Mutating a minibinder against anthranilate phosphoribosyltransferase

The target is anthranilate phosphoribosyltransferase from Thermoactinomycetaceae.

Target sequence: MMFNLIKEVGRGKKGAKNLSYEQARTGAEQIISGRATPAQIGAFLVAERIKMESADEILSFVDALRERIIRHPIPNSLDCAGPYDGRRKSFLATLPVAFVLAADGLPVTLHGCRTLPPKFGSTALDLFHSLKLYPDRCSPEALQTAADQTRFLFVPAERWCPPLADLRHLREEIGIRTLFNTAEKLLRYSDAPLQTVGVFHQTAVEKMQVLLTRIGVRRGLIVQGVDGSEDLPVNRRARITVVQGDNSQSMVLDPADYGFNDGELPVLEWTIEKQATHLLEVLEGQKSSTHRNMVIWNSGIRLWFAERVGTIEEGMERATQLLDDGLALERFQRWSKQIEAAASQSVDTSSPPPERA

Starting binder sequence: MSRSRRGRRTRFDRMSRRQRRALERLARRRRRRAADRSDLRLSLFVIRMAIRNGNGASIVKTLRKLARDGYTPIVRRVERIVS

Modelled complex:
Amino acid sequence: MMFNLIKEVGRGKKGAKNLSYEQARTGAEQIISGRATPAQIGAFLVAERIKMESADEILSFVDALRERIIRHPIPNSLDCAGPYDGRRKSFLATLPVAFVLAADGLPVTLHGCRTLPPKFGSTALDLFHSLKLYPDRCSPEALQTAADQTRFLFVPAERWCPPLADLRHLREEIGIRTLFNTAEKLLRYSDAPLQTVGVFHQTAVEKMQVLLTRIGVRRGLIVQGVDGSEDLPVNRRARITVVQGDNSQSMVLDPADYGFNDGELPVLEWTIEKQATHLLEVLEGQKSSTHRNMVIWNSGIRLWFAERVGTIEEGMERATQLLDDGLALERFQRWSKQIEAAASQSVDTSSPPPERA
Amino acid sequence: MSRSRRGRRTRFDRMSRRQRRALERLARRRRRRAADRSDLRLSLFVIRMAIRNGNGASIVKTLRKLARDGYTPIVRRVERIVS
Repeated sequence: MMFNLIKEVGRGKKGAKNLSYEQARTGAEQIISGRATPAQIGAFLVAERIKMESADEILSFVDALRERIIRHPIPNSLDCAGPYDGRRKSFLATLPVAFVLAADGLPVTLHGCRTLPPKFGSTALDLFHSLKLYPDRCSPEALQTAADQTRFLFVPAERWCPPLADLRHLREEIGIRTLFNTAEKLLRYSDAPLQTVGVFHQTAVEKMQVLLTRIGVRRGLIVQGVDGSEDLPVNRRARITVVQGDNSQSMVLDPADYGFNDGELPVLEWTIEKQATHLLEVLEGQKSSTHRNMVIWNSGIRLWFAERVGTIEEGMERATQLLDDGLALERFQRWSKQIEAAASQSVDTSSPPPERA
Repeated sequence: MSRSRRGRRTRFDRMSRRQRRALERLARRRRRRAADRSDLRLSLFVIRMAIRNGNGASIVKTLRKLARDGYTPIVRRVERIVS
């Protein structure tokens, strides 16, 4: 019963205790199935946030959500888990990186929705909408077909995981970060054996390592990136942690050692329009920019992490070639065409259209 | 824009536009010829990145590596371009 769970996690600071996996799973089922009331959900999420959610508590919600997702397994793929509340202070490098990696032959999954609290920043889906691309209007089958043909899967999370859509209004009312901001990134829609994920601080790395192992990821890349995202900056050092099995290895990457200029960047306010402009400029063969450098840097690191190349430099070389030869652009254009065709034949977002192949 | 503590110390950070283009052409040409020698190819790729980004310290570091690996003629050619 939700009342007893709220009582347990909502005691005073010295009295609150982490729920067992089984207790948290009971709460997750009641919240996700719609049996809990809005007051019960709000009280639980805020109390968990104040107590600091344990790995077991987050995993319980991940497992409950995963029972309700549409899945498209893609072996030997990479899931790049970005913040669902979007970007306000950084270029969304993961998006063009995904098309570089897909052009190399590495299947990539991105997932997300329209922006969320607390950031209300720019998301990949917001960016697609600004480009007149509506993957959230496509049937799951059309998205699966496009992924099989292009090696790029974008999952509209509120369509492939209906409980996340049901909870949107409540999360907007709460307005702060909750355990859902972590759990939603970990649903593994493609069962990818490889996953990147961002954290803000070293103190979050151990919890994320436990989560990645428990959800069945073969190798994880935990990035202390720009604004806590999975994207490493090109103008400063950043720490990464590679997780495989029970082992982890941390290292500091310095882009200056790889030929990038280690300088200060101006603080910019990122709009959807700026995100779209820079995405297209990088894909269309822009010869020199910080944003192209971010794409080369992050693509090289992810190719190395995915064991497709022996060194980060080799990954950067391959990424540079794919951008220069227009192959990342070709991949984006192929995927976009399939999305345009599939979305134009569906006018009802409550019912997916018939499969198209 | 502020400079990093390392980015303005070498002669490679002070190359003219003409010298920069000459060095880039040399690195590109020799990289194509080095297809079977991945250590040389990747070193020349890093030099090209460093030229484009204005990172002279990375050029110096990579040239020292090339010299240790026996690629002295390439190193001397690069040094002549920026002398």

Every structure and outcome here comes from a computational model, and real binding may differ.

What does N53->G, in helix 3, do to the starting binder, the first parent?

Prediction: Affinity is expected to fall. The binder's N53 hydrogen bonds to the target's N293 and the backbone of G259, rests against F260, and uses its own backbone to bond with N261. With glycine, the model cannot place the binder reliably, probably because the amide that tied these target residues together is gone. The parent stays.

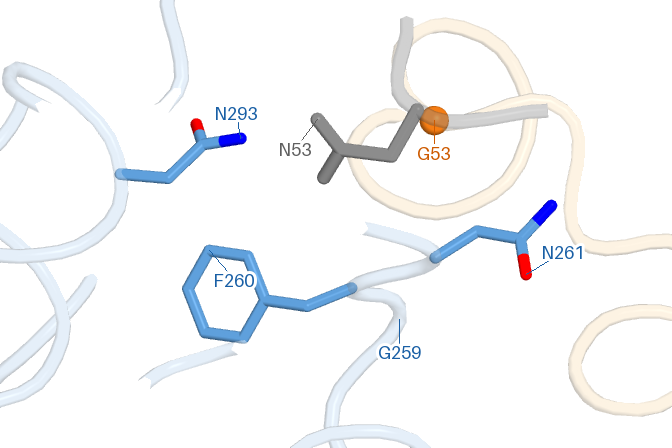
N53->G near the target's G259, F260, N261 and N293, with the old side chain gray, the new residue orange and the target blue. Dashes in these pictures mark polar contacts in a single prediction; the text goes by what most predictions agree on, which may be fewer bonds.

How does N53->M fare at the same position?

Prediction: It brings a predicted loss, again with no dependable binding pose. Methionine offers bulk that could lie against the target's F260, but it cannot reproduce the amide's hydrogen bonds. Together with glycine, this suggests that the position needs polar bonding more than filling. The parent is unchanged.

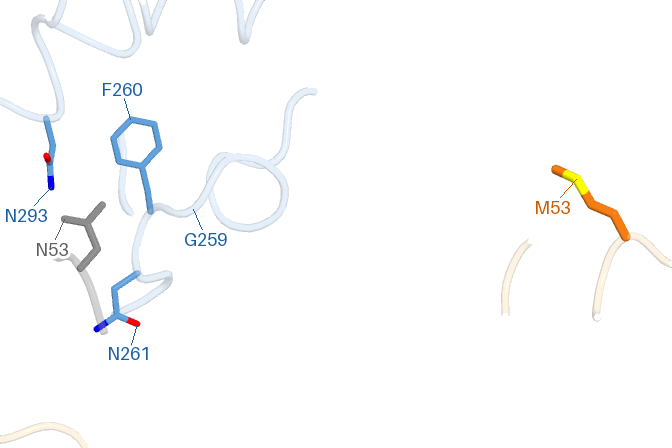
N53->M laid onto the parent's pose, with the target's G259, F260, N261 and N293.

What follows from A50->G, also in helix 3?

Prediction: Predicted affinity rises sharply. Alanine only grazes the target's G259, and glycine does the same, so the contacts do not explain the gain. Removing the methyl group may let the helix settle more comfortably against this target loop. This design becomes the parent.

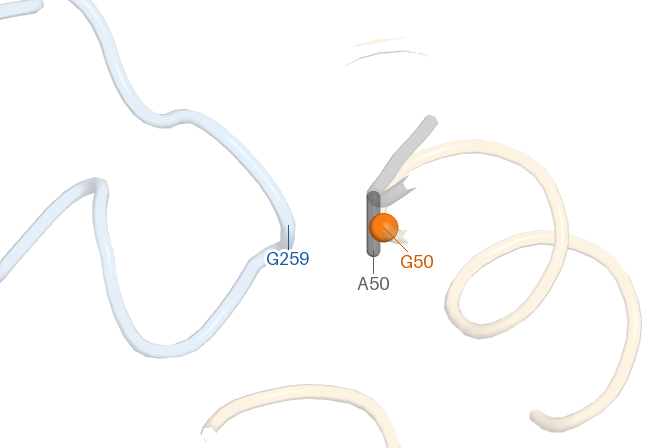
A50->G beside the target's G259.

What is the effect of F45->Y in helix 3?

Prediction: The result is a predicted loss. Phenylalanine lies against M316, E317 and T320 on a target helix. Tyrosine keeps that packing and adds hydrogen bonds to T320 and the backbone of M316. The cost of stripping water from the hydroxyl may offset those bonds, though the contacts alone give no reason for a loss. F45 is retained.

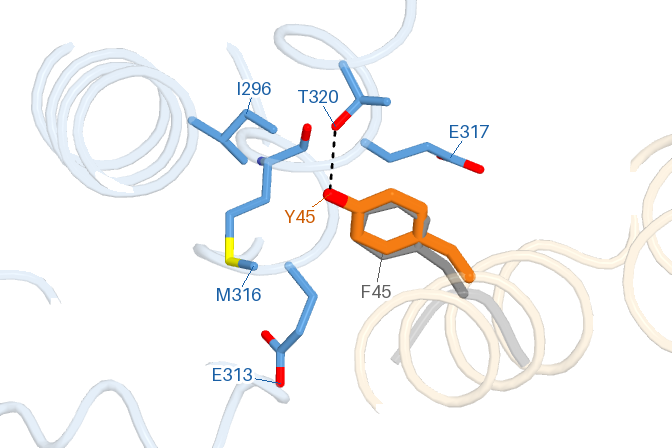
F45->Y with the target's I296, E313, M316, E317 and T320.

How does the binder respond to N55->H, in the loop after helix 3?

Prediction: Modelled affinity falls steeply. N55 hydrogen bonds to the target backbone at A256 and F260 and sits against G259. With histidine, the binder's placement becomes uncertain. Backbone partners demand precise geometry, which a bulkier ring probably cannot match even though it is polar. The mutation is dropped.

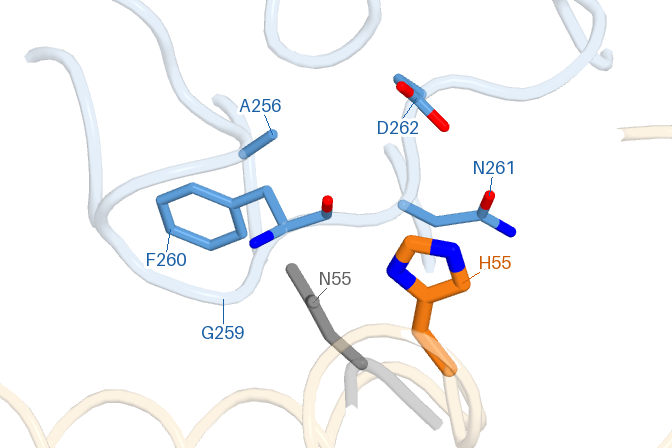
N55->H near the target's A256, G259, F260 and N261.

What happens with F45->M?

Prediction: A large loss is predicted. The phenyl ring covers the target's M316, E317 and T320, whereas methionine yields no reliable pose. Both side chains are hydrophobic, so the broad, rigid face of the ring seems to be what matters. Tyrosine, which shares that face, preserves the packing. The parent stands.

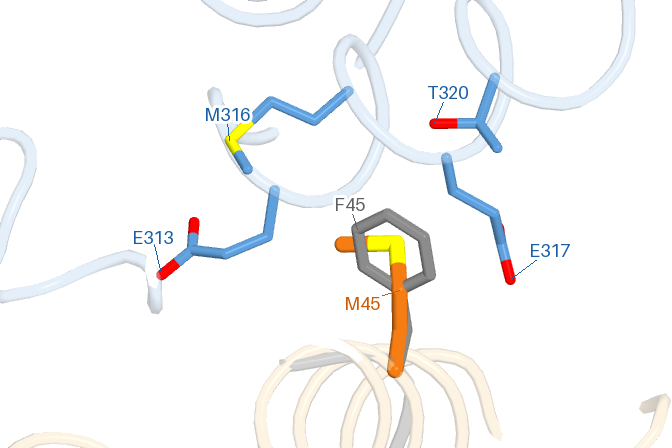
F45->M laid onto the parent's pose, with the target's E313, M316, E317 and T320.

What does R37->D do in the loop before helix 3?

Prediction: Predicted affinity rises. Neither residue makes lasting contact with the target, so the interface offers no direct explanation. Aspartate might ease charge repulsion within this arginine-rich binder or stabilize the start of the helix. D37 is carried forward.

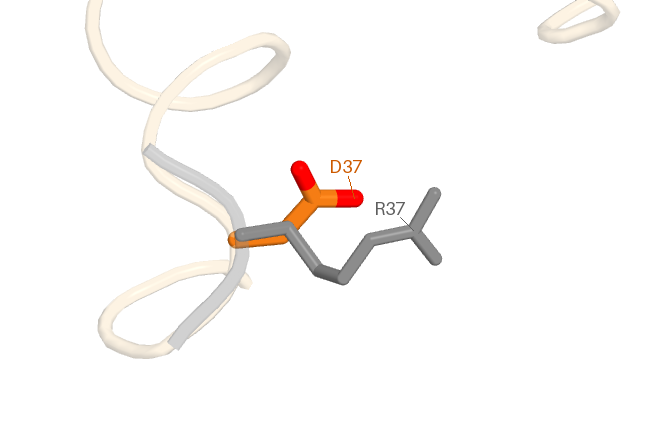
R37->D, with no target residue close enough to draw.

How does V46->I + D69->L, in helices 3 and 4, compare with the parent?

Prediction: The pair gives a predicted gain. Isoleucine meets the same target residues as valine, Y258 and E313, and its extra carbon may fill the space between them better. Position 69 stays clear of the target as either aspartate or leucine. Neither mutation is tested alone, so the credit cannot be assigned. Both enter the parent.

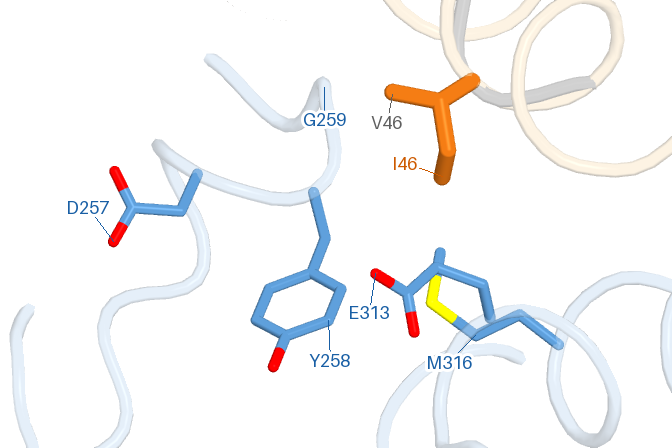
V46->I with the target's D257, Y258, G259, E313 and M316.

What comes of combining F45->Y + S58->A?

Prediction: Computed affinity falls. Tyrosine again keeps the ring's packing and adds hydrogen bonds to the target's M316 backbone and T320. In binder helix 4, position 58 only brushes the target's A256 and G259, before and after. The loss echoes that of F45->Y alone, although a contribution from alanine cannot be excluded. Neither mutation is kept.

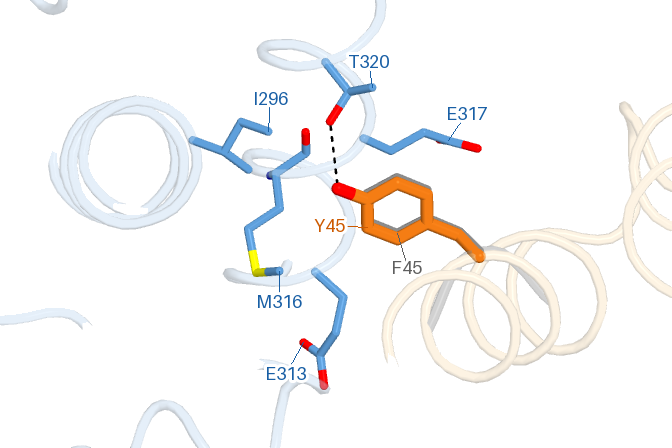
F45->Y, from the design with S58->A, near the target's M316, E317 and T320.

What is the outcome of R31->L in helix 2?

Prediction: Affinity is predicted to drop. R31 forms a salt bridge with the target's E317, while the shorter, uncharged leucine has no sustained contact with the target. Losing that charge pair is the likely cause, so even this residue outside helix 3 appears to contribute. R31 stays.

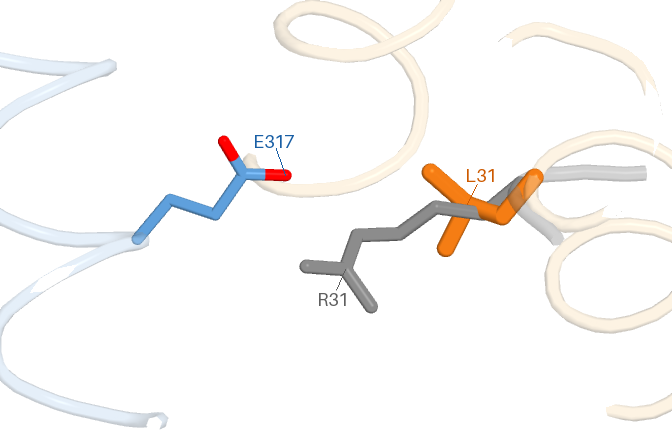
R31->L and the target's E317.

How does L42->F, in helix 3, affect the complex?

Prediction: It causes a large predicted loss. Leucine nestles against the target's E313, E314 and E317, presumably on the nonpolar stems of these glutamates. With phenylalanine, the model finds no convincing arrangement of the complex. The ring may be too wide and rigid for the space. The parent keeps L42.

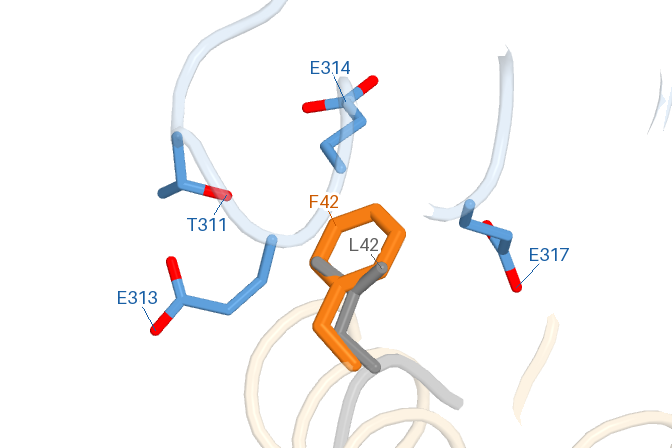
L42->F with the target's T311, E313, E314 and E317.

What does R9->P do in helix 1?

Prediction: Predicted affinity holds about level. Neither arginine nor proline engages the target steadily. Proline usually disrupts a helix, so its neutrality suggests that the interface depends little on this stretch of the binder. The mutation is not adopted.

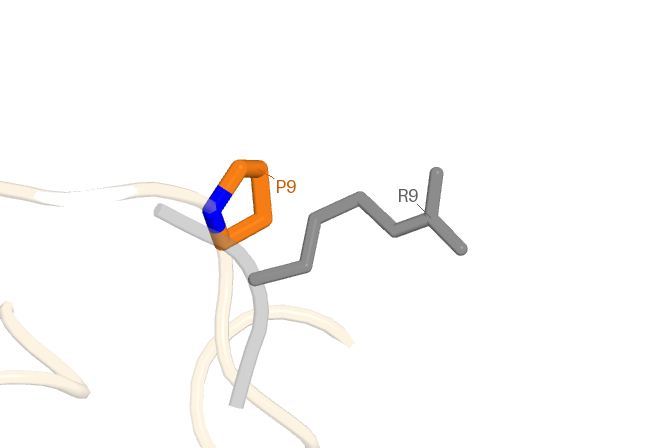
R9->P, with no target residue near enough to show.

How does L42->F + M49->P + K61->Q fare?

Prediction: Expected affinity drops sharply, and the binding pose is no longer reliable. In the parent, L42 lies on the target's E313, E314 and E317, M49 rests on G259 and F260, and K61 in helix 4 forms a salt bridge with D257. Proline could kink helix 3, and glutamine lacks lysine's charge. However, L42->F alone already gives a large predicted loss, so the other mutations cannot be judged. All are discarded.

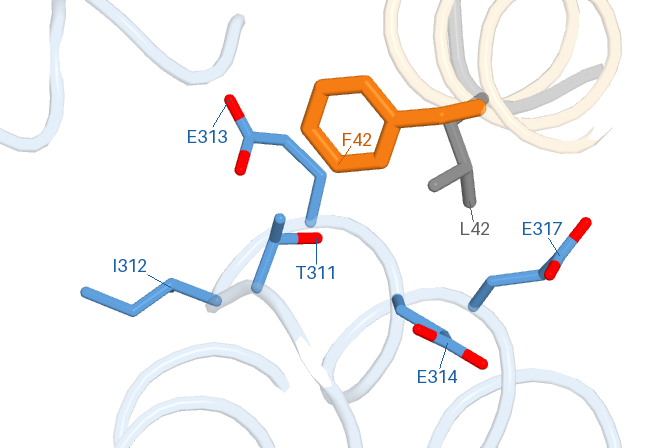
L42->F, from the combined design laid onto the parent's pose, with the target's E313, E314 and E317.

What results from L42->A + S58->A + V78->I?

Prediction: The model gives a large loss in affinity. A42 still reaches the target's E313 but loses E314 and E317. A58 skims the target's A256 and G259 as serine does, and now D257 too, while position 78 in helix 5 stays out of contact. Elsewhere, the binder's R41 stops packing on E317, and its N53 loses the hydrogen bond to N293. A gap at position 42 may loosen the whole helix, although that mutation is not isolated. The parent remains.

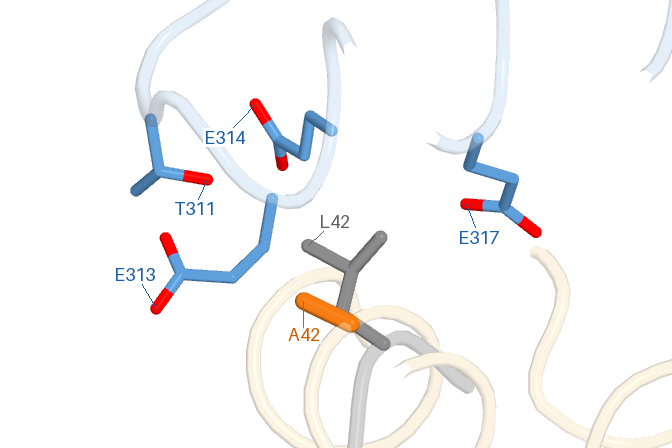
L42->A with the target's T311, E313, E314 and E317.

What is the effect of R31->L + M49->L?

Prediction: Modelled affinity falls. The salt bridge from R31 to the target's E317 disappears again, while L49 takes over methionine's packing on the target's G259 and F260. R31->L alone also gives a predicted loss and may account for this one. Leucine may therefore be tolerated at 49, but there is no evidence that it helps. Neither is carried forward.

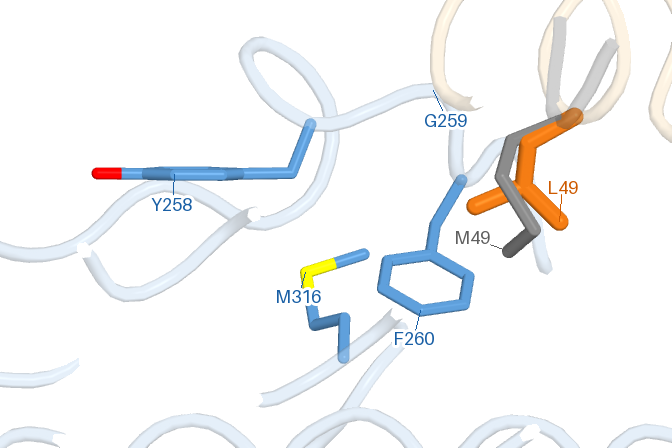
M49->L with the target's Y258, G259, F260 and M316.

What happens with R5->Q + R52->M + N55->A?

Prediction: The predicted loss is large, and the model cannot dock the binder with confidence. R5, in helix 1, has no stable target contact in the parent. R52, in helix 3, sits near the target's like-charged R292, so methionine could in principle relieve repulsion. Alanine, however, cannot make N55's hydrogen bonds to the target backbone at A256 and F260, and offers less to pack against G259 and N261. Given the histidine result, position 55 is the likeliest cause, though this is unproven. The parent stands.

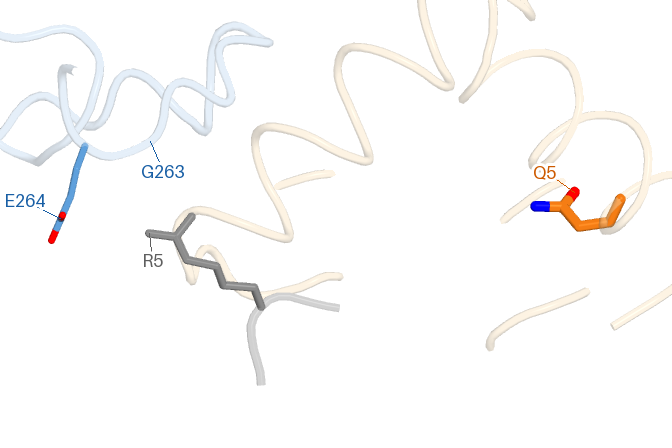
R5->Q, from the combined design laid onto the parent's pose, near the target's G263 and E264.

How does S16->T + F45->Y + R48->Q compare with the parent?

Prediction: Together they produce a predicted gain. Y45 keeps the ring's packing on the target's M316, E317 and T320 and adds the same hydrogen bonds as before. Position 16, in a loop, and position 48, in helix 3, make no lasting target contact in either form. Since the earlier designs with Y45 show predicted losses, those bonds alone do not explain the gain. T16 or Q48 may help indirectly, or the mutations may work only in combination. All are kept.

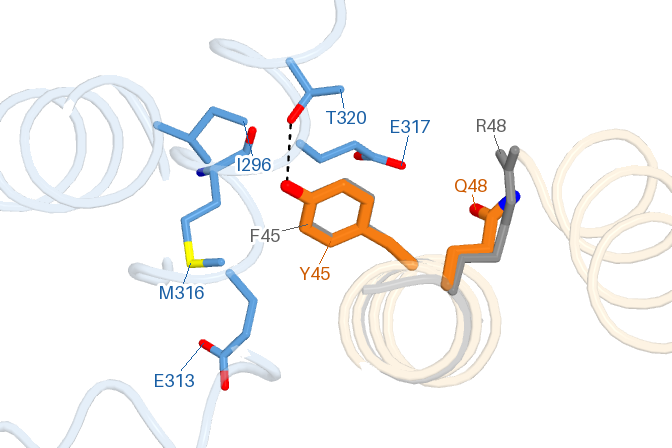
F45->Y and R48->Q with the target's I296, E313, M316, E317 and T320.

This design is the best overall, with a confidently modelled interface and a large predicted gain over the start. It carries S16->T + R37->D + F45->Y + V46->I + R48->Q + A50->G + D69->L.

Final binder sequence: MSRSRRGRRTRFDRMTRRQRRALERLARRRRRRAADDSDLRLSLYIIQMGIRNGNGASIVKTLRKLARLGYTPIVRRVERIVS

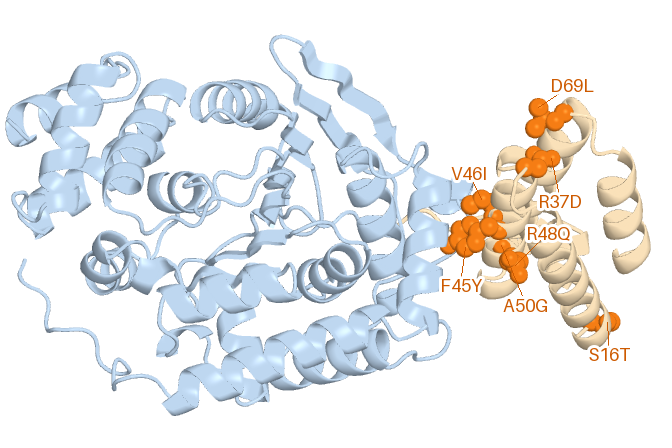
The whole final complex, with the target pale blue, the binder pale orange and the side chains that differ from the start as orange spheres.

Against the target helix spanning E313 to T320, the predictions favor close-fitting side chains on binder helix 3: leucine at 42 and an aromatic ring at 45, with tyrosine coming out ahead only alongside T16 and Q48. Isoleucine at 46, adopted together with L69, lies on the target's Y258 and E313. Along the target's A256 to N261 stretch, they favor glycine at binder position 50 and asparagines at 53 and 55 to bond with the backbone, while M49 covers G259 and F260.

Positive binder residues meet the target's acids, with R31 and R41 pairing with E317 and K61 with D257, though only R31 is tested alone. Away from the target, aspartate is favored over arginine at 37. The predictions argue against replacing either asparagine, removing the ring at 45 or the charge at 31, and enlarging or, probably, shrinking L42.